# An antibody Fv against TonB

The starting design was an antibody Fv modelled against the energy transducer TonB of Sphingosinithalassobacter, lying across a strand, a loop and a helix.

Target: MLIASLLILATQDAAAAATPIDQAKWITAAQYPQGARDAGEEGTVGYVLLVDAEGKVTNCAISRPTRSWRLDTATCRILRERARFTPARDAQGRAVPGRFEGAFTWQLAR

Starting design: VH: EVQLVESGGGVVQPGRSLRLSCAASGFTFSKRFMHWVRQAPGRGLEWVAVIYYDDRYKHYVDSVKGRFTISRDNSKNTLYLQMNSLRAEDTAVYFCASSGEDDILTIAYWGQGTLVTVSS VL: DIQMTQSPSSLSASVGDRVTITCRASQSIYQFLNWYQQKPGKAPNLLIFAANSLQSGVPSRFSGSGSGTEFTLTISSLQPEDFAAYYCLQDDEPPLTFGQGTRLEIK

This is the structural model for those sequences.
Amino acid sequence: MLIASLLILATQDAAAAATPIDQAKWITAAQYPQGARDAGEEGTVGYVLLVDAEGKVTNCAISRPTRSWRLDTATCRILRERARFTPARDAQGRAVPGRFEGAFTWQLAR
Amino acid sequence: EVQLVESGGGVVQPGRSLRLSCAASGFTFSKRFMHWVRQAPGRGLEWVAVIYYDDRYKHYVDSVKGRFTISRDNSKNTLYLQMNSLRAEDTAVYFCASSGEDDILTIAYWGQGTLVTVSS
Amino acid sequence: DIQMTQSPSSLSASVGDRVTITCRASQSIYQFLNWYQQKPGKAPNLLIFAANSLQSGVPSRFSGSGSGTEFTLTISSLQPEDFAAYYCLQDDEPPLTFGQGTRLEIK
């Protein structure tokens, strides 16, 4: 016979995800790479961050490139320096390493 | 298992052309940046070119611009290098290399290379 | 173009030694530095990426450090299978550029 009550409990809450702090302030217009600006390069970059138990970025990978190498490397350079998180937590509430996927649009002023 | 197999190398005279191929398997080829890297006999590695997901975005080392064309056919999982106006200094083993799926900018996997010899 | 200067060009060491290879960039490349190992007659193999991140499957005796213009690959206790050439590569901007290489010979 079925163990229905255990199935219900098995769908319980996963660990809390790493949550960005002040994400809108991580990349600013002043950080537009000069070579990309001069070449008129724009685009939306997708990235994956690994975040430690202290909420700091330990790794950045480009998951969706722009057409500009400079914009892509600039994204990871800046995010490793400036991105901060409330760390991920396990089922016992302890801070643990986490993962964050995001995107940013590099757009020149009109 | 990621596999990259180069072919098309050989001995040619200066001024002639060759086309290298790189057959890819074991990964989603269309989602990787692909590179050519060469190594002259007894010498170090020299990056030659990169191609993004399709033929629209490419970078080359200055010494090959206007002579070499990197291209790809995603339907055949194949990378190409068209080498025109070959010179003696182009003599090298040519490696095909791939990024990883989640880290598009990092060269992560390499083929075993194909030898190109340009000599009179 | 960004020039990468690698030192030493060659090195002899004994099993168990601590070995350090350095790379210097002509301008800041931040953390965009990879290390590769190439055994004779073989393709290169990625060891370290993003200056200090160990590639999966690479023994923990390999480590990378540095940022900006100076970078170091360290082998904490040299093993016989570590006889190879070692190259740094900057991937901050095209054209991507390698150091000239370090040939490591085991006494």
């Amino acid at each position: 016979m079925l163990i229905a009550s255990l199935l219900i409990l098995a769908t319980q809450d996963a660990a809390a995800a790493a949550t960005p702090i002040d994400q809108a302030k991580w990349i600013t217009a002043a950080q537009y790479p000069q070579g990309a600006r001069d070449a008129g390069e724009e685009g939306t970059v997708g990235y994956v961050l690994l975040v430690d138990a202290e909420g700091k970025v330990t790794n950045c990978a480009i998951s969706r490139p722009t057409r500009s190498w400079r914009l892509d490397t600039a994204t990871c350079r800046i995010l490793r320096e400036r991105a901060r998180f409330t760390p991920a937590r396990d089922a016992q509430g302890r801070a643990v390493p986490g993962r964050f996927e995001g995107a940013f649009t590099w757009q020149l002023a009109r | 298992e990621v596999q990259l197999v180069e072919s098309g190398g050989g001995v040619v005279q200066p001024g002639r052309s060759l086309r290298l191929s790189c057959a890819a398997s074991g990964f989603t080829f269309s989602k990787r940046f692909m590179h050519w890297v060469r190594q002259a006999p007894g010498r170090g590695l020299e990056w030659v070119a990169v191609i993004y997901y399709d033929d629209r975005y490419k970078h080359y080392v200055d010494s090959v611009k206007g002579r070499f064309t990197i291209s790809r056919d995603n339907s055949k999982n194949t990378l190409y290098l068209q080498m025109n106006s070959l010179r003696a200094e182009d003599t090298a083993v040519y490696f095909c290399a791939s990024s990883g799926e989640d880290d598009i900018l990092t060269i992560a996997y390499w083929g075993q290379g194909t030898l190109v010899t340009v000599s009179s | 173009d960004i020039q990468m200067t690698q030192s030493p060009s060659s090195l002899s060491a004994s099993v168990g030694d601590r070995v350090t290879i350095t790379c210097r960039a002509s301008q800041s490349i931040y953390q965009f530095l990879n290390w590769y190992q190439q055994k004779p007659g073989k393709a290169p193999n990625l060891l370290i990426f993003a200056a200090n991140s160990l590639q999966s499957g690479v023994p923990s005796r390999f480590s990378g450090s540095g940022s900006g213009t100076e970078f170091t690959l360290t082998i904490s206790s040299l093993q016989p299978e570590d006889f190879a050439a070692y190259y740094c590569l900057q991937d901050d901007e095209p054209p991507l550029t390698f150091g000239q290489g370090t040939r490591l010979e085991i006494k």

Numbering is sequential along each chain, and binder residues are labelled VH or VL. Target Trp69 sat between the antibody chains, surrounded by VH Phe33, Val50, Tyr52 and Leu105 and VL Pro94 and Leu96. CDR-H3 met the strand at target Ile62, while CDR-L1 covered the helix. All structures and outcomes here were computed, and none was tested experimentally.

## The pocket around target Trp69

The first design put lysine in place of VH Tyr52, phenylalanine in place of VH Tyr57 and tyrosine in place of VL Leu96. The old residues had covered target Arg67 and Trp69. The predicted hold became far looser. The Fv sat differently, its lysine pairing with target Asp52 and Glu54, which suggested a disrupted pocket.

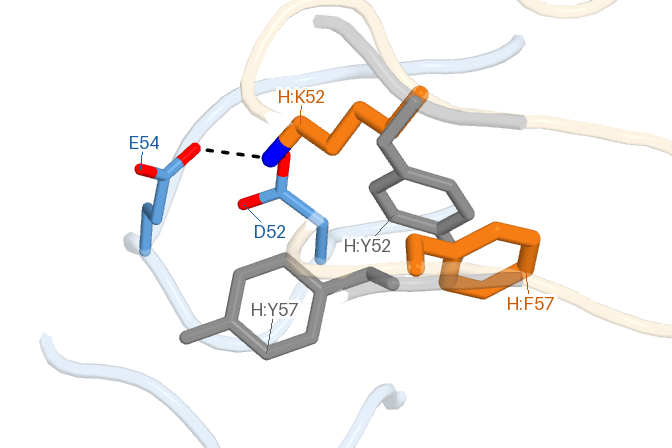
VH Lys52 and Phe57 with target Asp52 and Glu54, the old binder overlaid on the new pose (old side chains gray, new orange, target blue). In every panel, a dashed line is a polar contact in that particular model; the description keeps to bonds found in a majority of the models.

Next came aspartate in place of VL Phe49, which grazed target Asn59, and isoleucine in place of VL Asp91, whose backbone hydrogen-bonded to target Trp69. These produced essentially no change in predicted binding. Isoleucine kept that bond, which needed no particular side chain, although neighbouring VL Asp92 lost its own to the tryptophan.

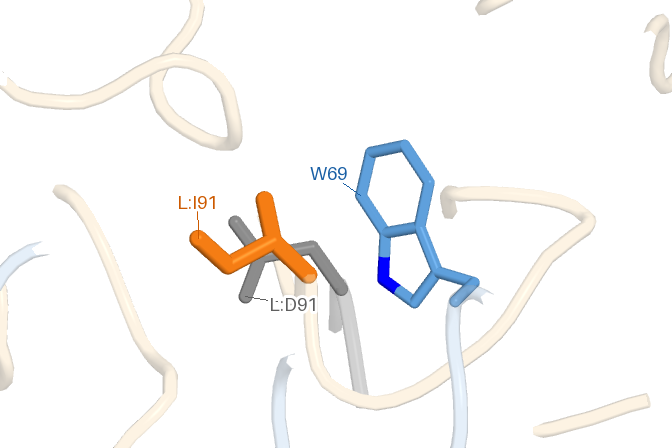
Isoleucine in place of VL Asp91, with target Trp69.

Histidine in place of VH Tyr52 and proline in place of VL Leu96, both pocket residues, accompanied serine in place of VH Asp102, which skimmed the target strand. Predicted recognition deteriorated sharply. No reliable pose emerged, perhaps because two pocket walls changed together.

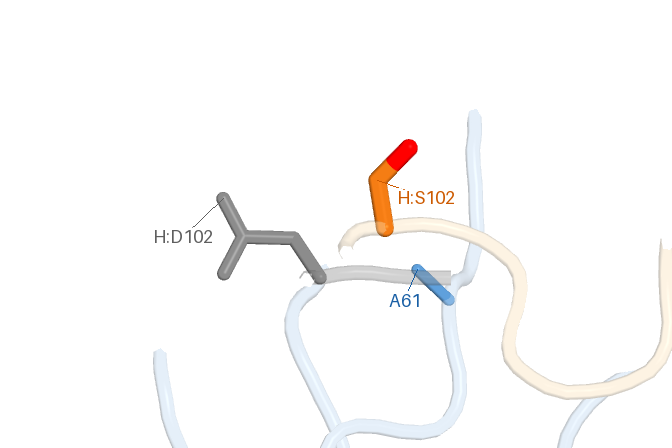
Serine in place of VH Asp102, overlaid on the earlier pose, with target Ala61.

Methionine went in place of VL Tyr30, which rested on target Arg77, and arginine in place of VL Pro94, which touched target Trp69. The modelled hold was much looser, and placement uncertain. A long, charged side chain may have suited the pocket poorly, though neither swap was isolated.

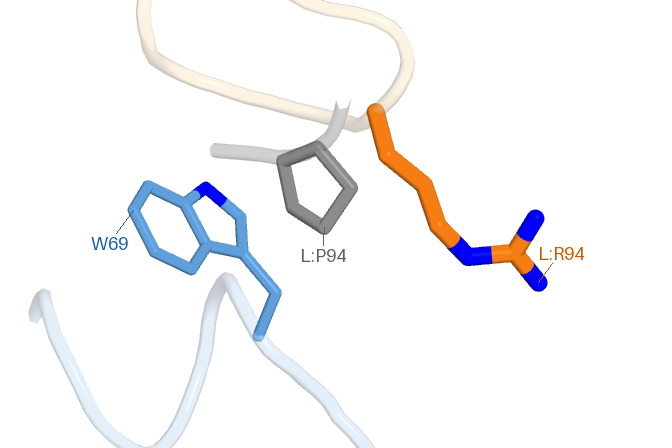
Arginine in place of VL Pro94, with target Trp69.

Another design had tryptophan in place of VH Phe33, against target Pro65 and Trp69, and phenylalanine in place of VH Tyr57, against target Arg67. The pair produced a large loss in predicted binding. Without a dependable pose, crowding by the larger ring remained only a possibility.

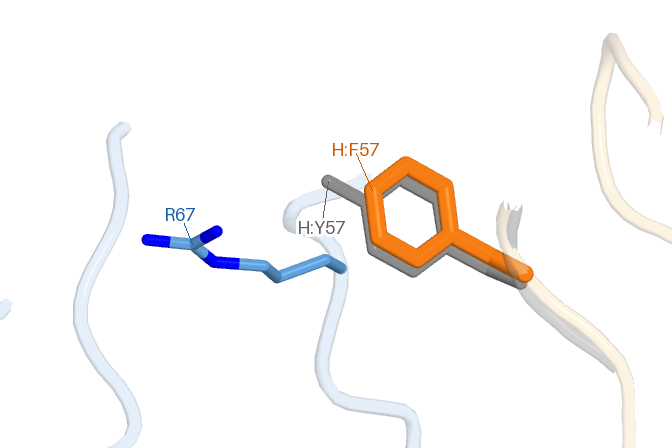
Phenylalanine in place of VH Tyr57, overlaid on the earlier pose, with target Arg67.

## The pocket and its rim

Glutamate went in place of VL Asp92, whose backbone bonded to target Trp69 and Thr73, and aspartate in place of VL Glu93, which brushed that tryptophan. Predicted recognition improved, making this the running best. The backbone bonds persisted, and VL Asp93 formed a salt bridge with target Arg70. The shorter acid probably positioned its charge better, though either swap could have contributed.

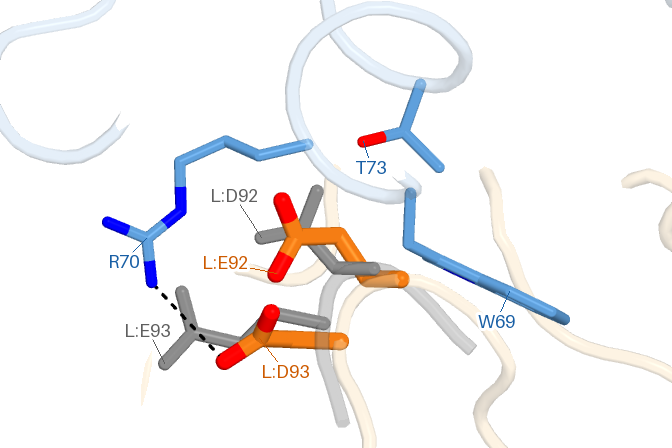
The new VL Glu92 and Asp93, with target Trp69, Arg70 and Thr73.

The pocket next received phenylalanine in place of VH Tyr52 and arginine in place of VL Leu96, along with tryptophan in place of VH Asp102, near target Ala61. The predicted hold was far looser than the running best's. No pose was trustworthy; burying arginine beside target Trp69 was one plausible cost.

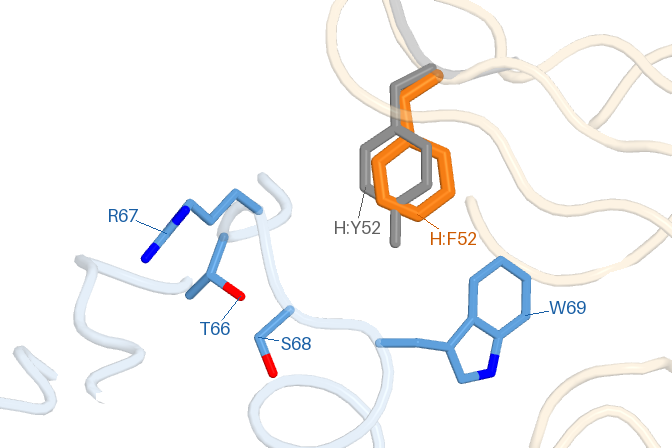
Phenylalanine in place of VH Tyr52, overlaid on the earlier pose, with target Thr66 through Trp69.

Aspartate in place of VH Tyr53, valine in place of VH Ile104 and tyrosine in place of VL Asp91 followed. Both old VH residues touched target Pro65, the isoleucine also paired backbones with target Ile62, and the VL backbone bonded to target Trp69. The swaps produced a gain in predicted binding and were carried forward. Both backbone bonds survived, while VH Asp53 made a salt bridge with target Arg67 and VH Asp54 settled against the same arginine. Charge pairing was a likely contributor, although no swap was tested alone.

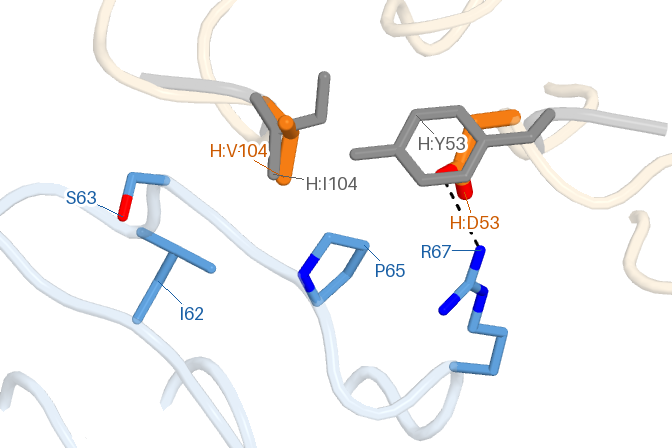
The new VH Val104 and Asp53, with target Ile62, Pro65 and Arg67.

The next design put phenylalanine in place of VH Val104, arginine in place of VL Tyr30 and asparagine in place of VL Asp93. These had respectively met target Ile62 and Pro65, touched target Arg77, and, in this running best, only grazed target Trp69 and Arg70. Predicted recognition deteriorated greatly, leaving no credible pose. Crowding at the strand or a more positive charge facing the helix could have been responsible.

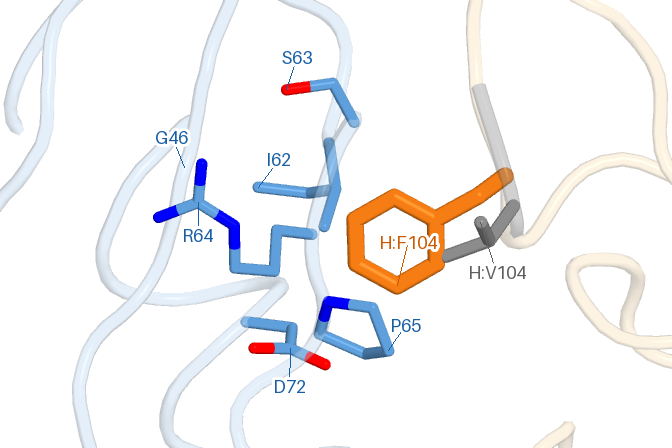
Phenylalanine in place of VH Val104, overlaid on the earlier pose, with target Ile62, Pro65 and Asp72.

Valine went in place of VH Tyr52, which spanned target Arg67 and Trp69, and tryptophan in place of VL Tyr91, a backbone partner of the latter. The computed hold was much looser. Valine touched only the arginine, VH Arg56 lay close to that like charge, and VH Asp103 lost a hydrogen bond to target Ile62. Valine seemed too short to line the pocket.

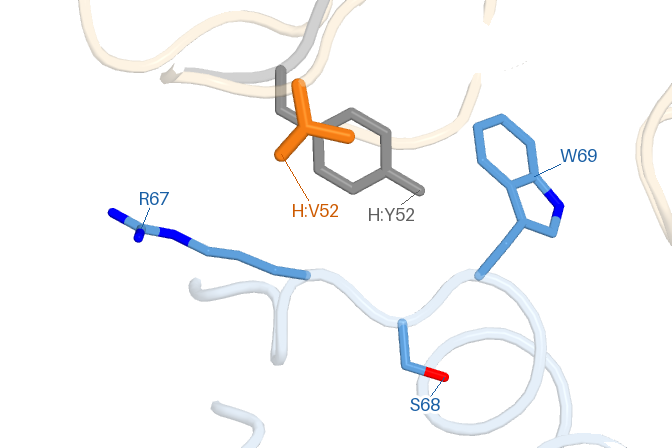
Valine in place of VH Tyr52, with target Arg67, Ser68 and Trp69.

## CDR-H3 and the target strand

Asparagine went in place of VH Asp103, which touched target Ala61 and bonded to the backbone of target Ile62. With it came isoleucine in place of VH Thr106 and valine in place of VL Ile29, neither a steady contact. Together they produced a gain in predicted binding and entered the running best. Asparagine kept the same partners, while VL Gln31 and Glu92 lost contacts with target Arg80 and Trp69, respectively. The contacts did not explain the gain.

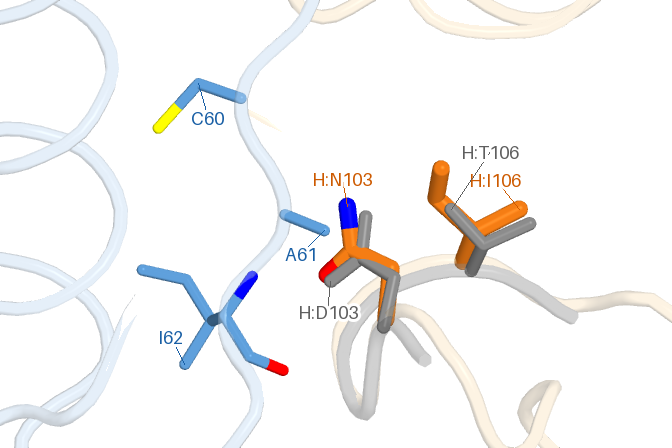
The new VH Asn103 and Ile106, with target Cys60, Ala61 and Ile62.

Phenylalanine in place of the strand-bonded VH Asn103 was combined with isoleucine in place of VH Val50, against target Trp69, and leucine in place of VL Ser56, which had no steady partner. Predicted recognition deteriorated. The ring reached target Ala4, Leu9 and Ala61, but this packing apparently did not repay the lost hydrogen bond to target Ile62.

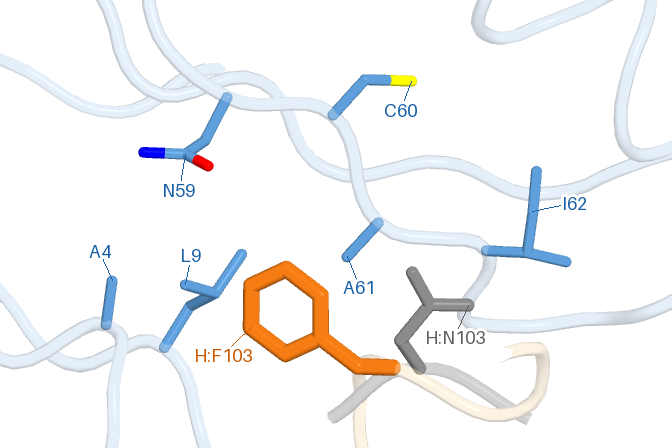
Phenylalanine in place of VH Asn103, with target Ala4, Leu9, Ala61 and Ile62.

## The stretch from target Pro65 to Trp69

Histidine went in place of VH Phe33 and phenylalanine in place of VH Tyr52, both flanking target Trp69, with aspartate in place of the noncontacting VL Gln55. The predicted hold stayed about as it was, and the swaps were not kept. Both new rings preserved their positions' packing, suggesting that the tyrosine's hydrogen bond to the target backbone was dispensable here.

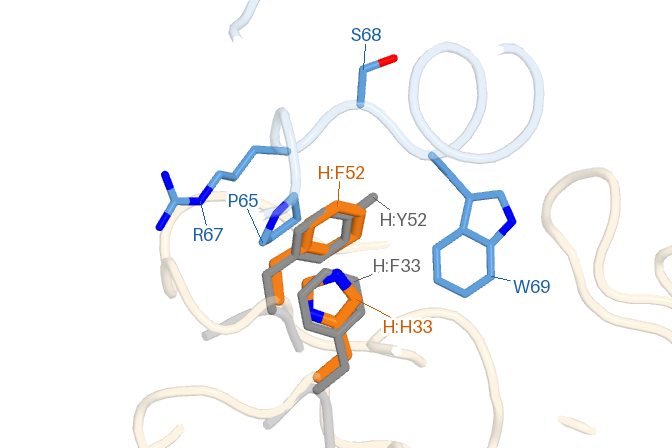
The new VH Phe52 and His33, with target Pro65, Arg67 and Trp69.

Glutamate in place of VH Tyr57, against target Arg67, came with leucine in place of VH Asp102 and histidine in place of VL Phe49, both glancing contacts on the strand. They produced no appreciable change in predicted binding, so the running best stood. All three touched the target only lightly, as might be expected of peripheral positions.

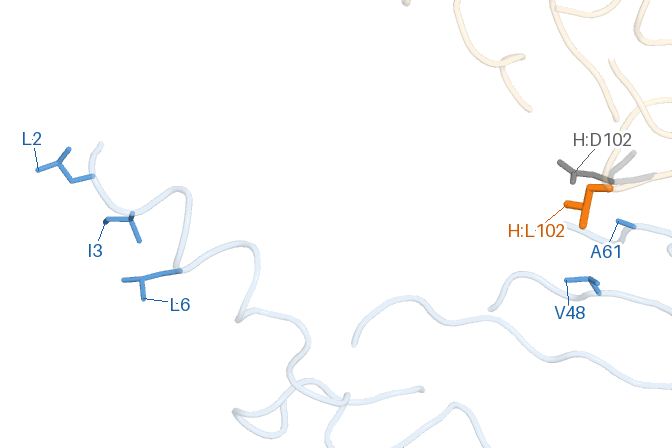
Leucine in place of VH Asp102, with target Leu2, Ile3, Leu6, Val48 and Ala61.

VL then received leucine in place of Phe49, near target Asn59, and arginine in place of both Tyr91 and Leu96, partners of target Trp69. Predicted recognition deteriorated severely, and the Fv could not be placed reliably. Added positive charge probably suited neither the nonpolar pocket nor the arginine-rich target surface.

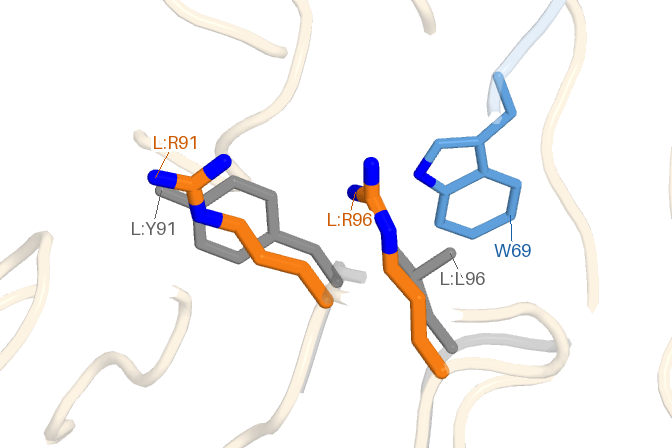
Arginine in place of VL Tyr91 and Leu96, with target Trp69.

Arginine went in place of VH Tyr52, against target Arg67 and Trp69, and tyrosine in place of VH Asp54, against target Arg67. The modelled hold was looser. The new arginine bonded to the backbone of target Pro65 and Thr66, but both it and VH Val50 left target Trp69, and the new tyrosine found no steady partner. The added bonds seemingly could not offset the lost packing.

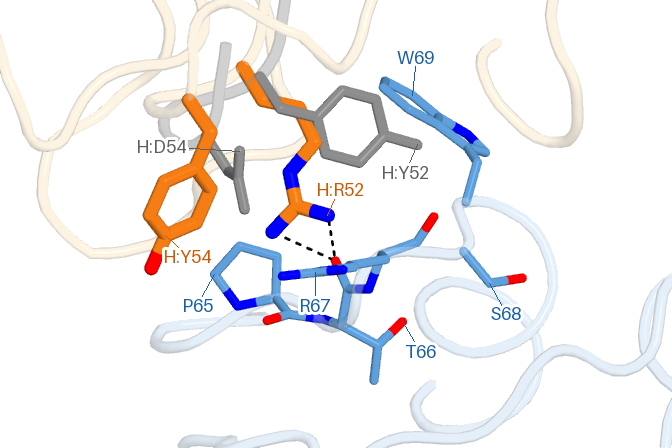
The new VH Arg52 and Tyr54, with target Pro65 through Trp69.

## The whole interface

The best design overall carried VH Asp53, Asn103, Val104 and Ile106 with VL Val29, Tyr91, Glu92 and Asp93, and was predicted to bind far better than the start.

Final design: VH: EVQLVESGGGVVQPGRSLRLSCAASGFTFSKRFMHWVRQAPGRGLEWVAVIYDDDRYKHYVDSVKGRFTISRDNSKNTLYLQMNSLRAEDTAVYFCASSGEDNVLIIAYWGQGTLVTVSS VL: DIQMTQSPSSLSASVGDRVTITCRASQSVYQFLNWYQQKPGKAPNLLIFAANSLQSGVPSRFSGSGSGTEFTLTISSLQPEDFAAYYCLQYEDPPLTFGQGTRLEIK

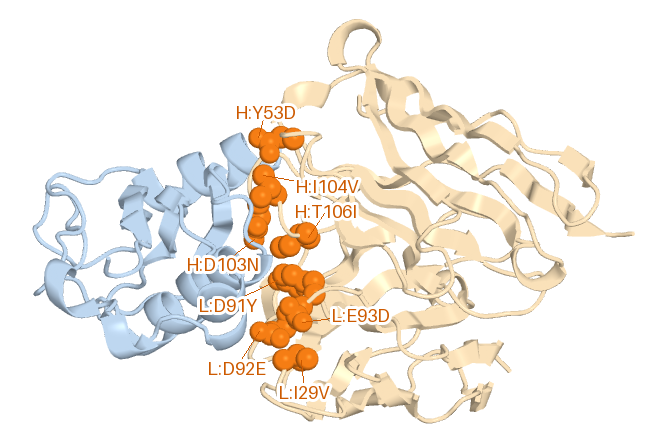
The final complex, with the target pale blue, the binder pale orange and changed side chains as orange spheres.

The predictions favored an uncharged enclosure for target Trp69, built from VH Phe33, Val50, Tyr52 and Leu105 and VL Pro94 and Leu96. Tyrosine or phenylalanine served at VH 52. Every design replacing VL Leu96 fared far worse, although each carried other swaps.

Around the pocket, they favored acids at VH 53 and VL 93, facing target Arg67 and Arg70, with VL Tyr30 and Phe32 retained on the helix. Along the strand, they favored a small hydrogen-bonding side chain at VH 103 and a branched aliphatic one at VH 104. VL 91 and 92 bonded through their backbones and accepted some variation. As far as combined swaps could show, the things to avoid were positive charge in or near the pocket, a short side chain at VH 52, and bulky rings at VH 103 or 104.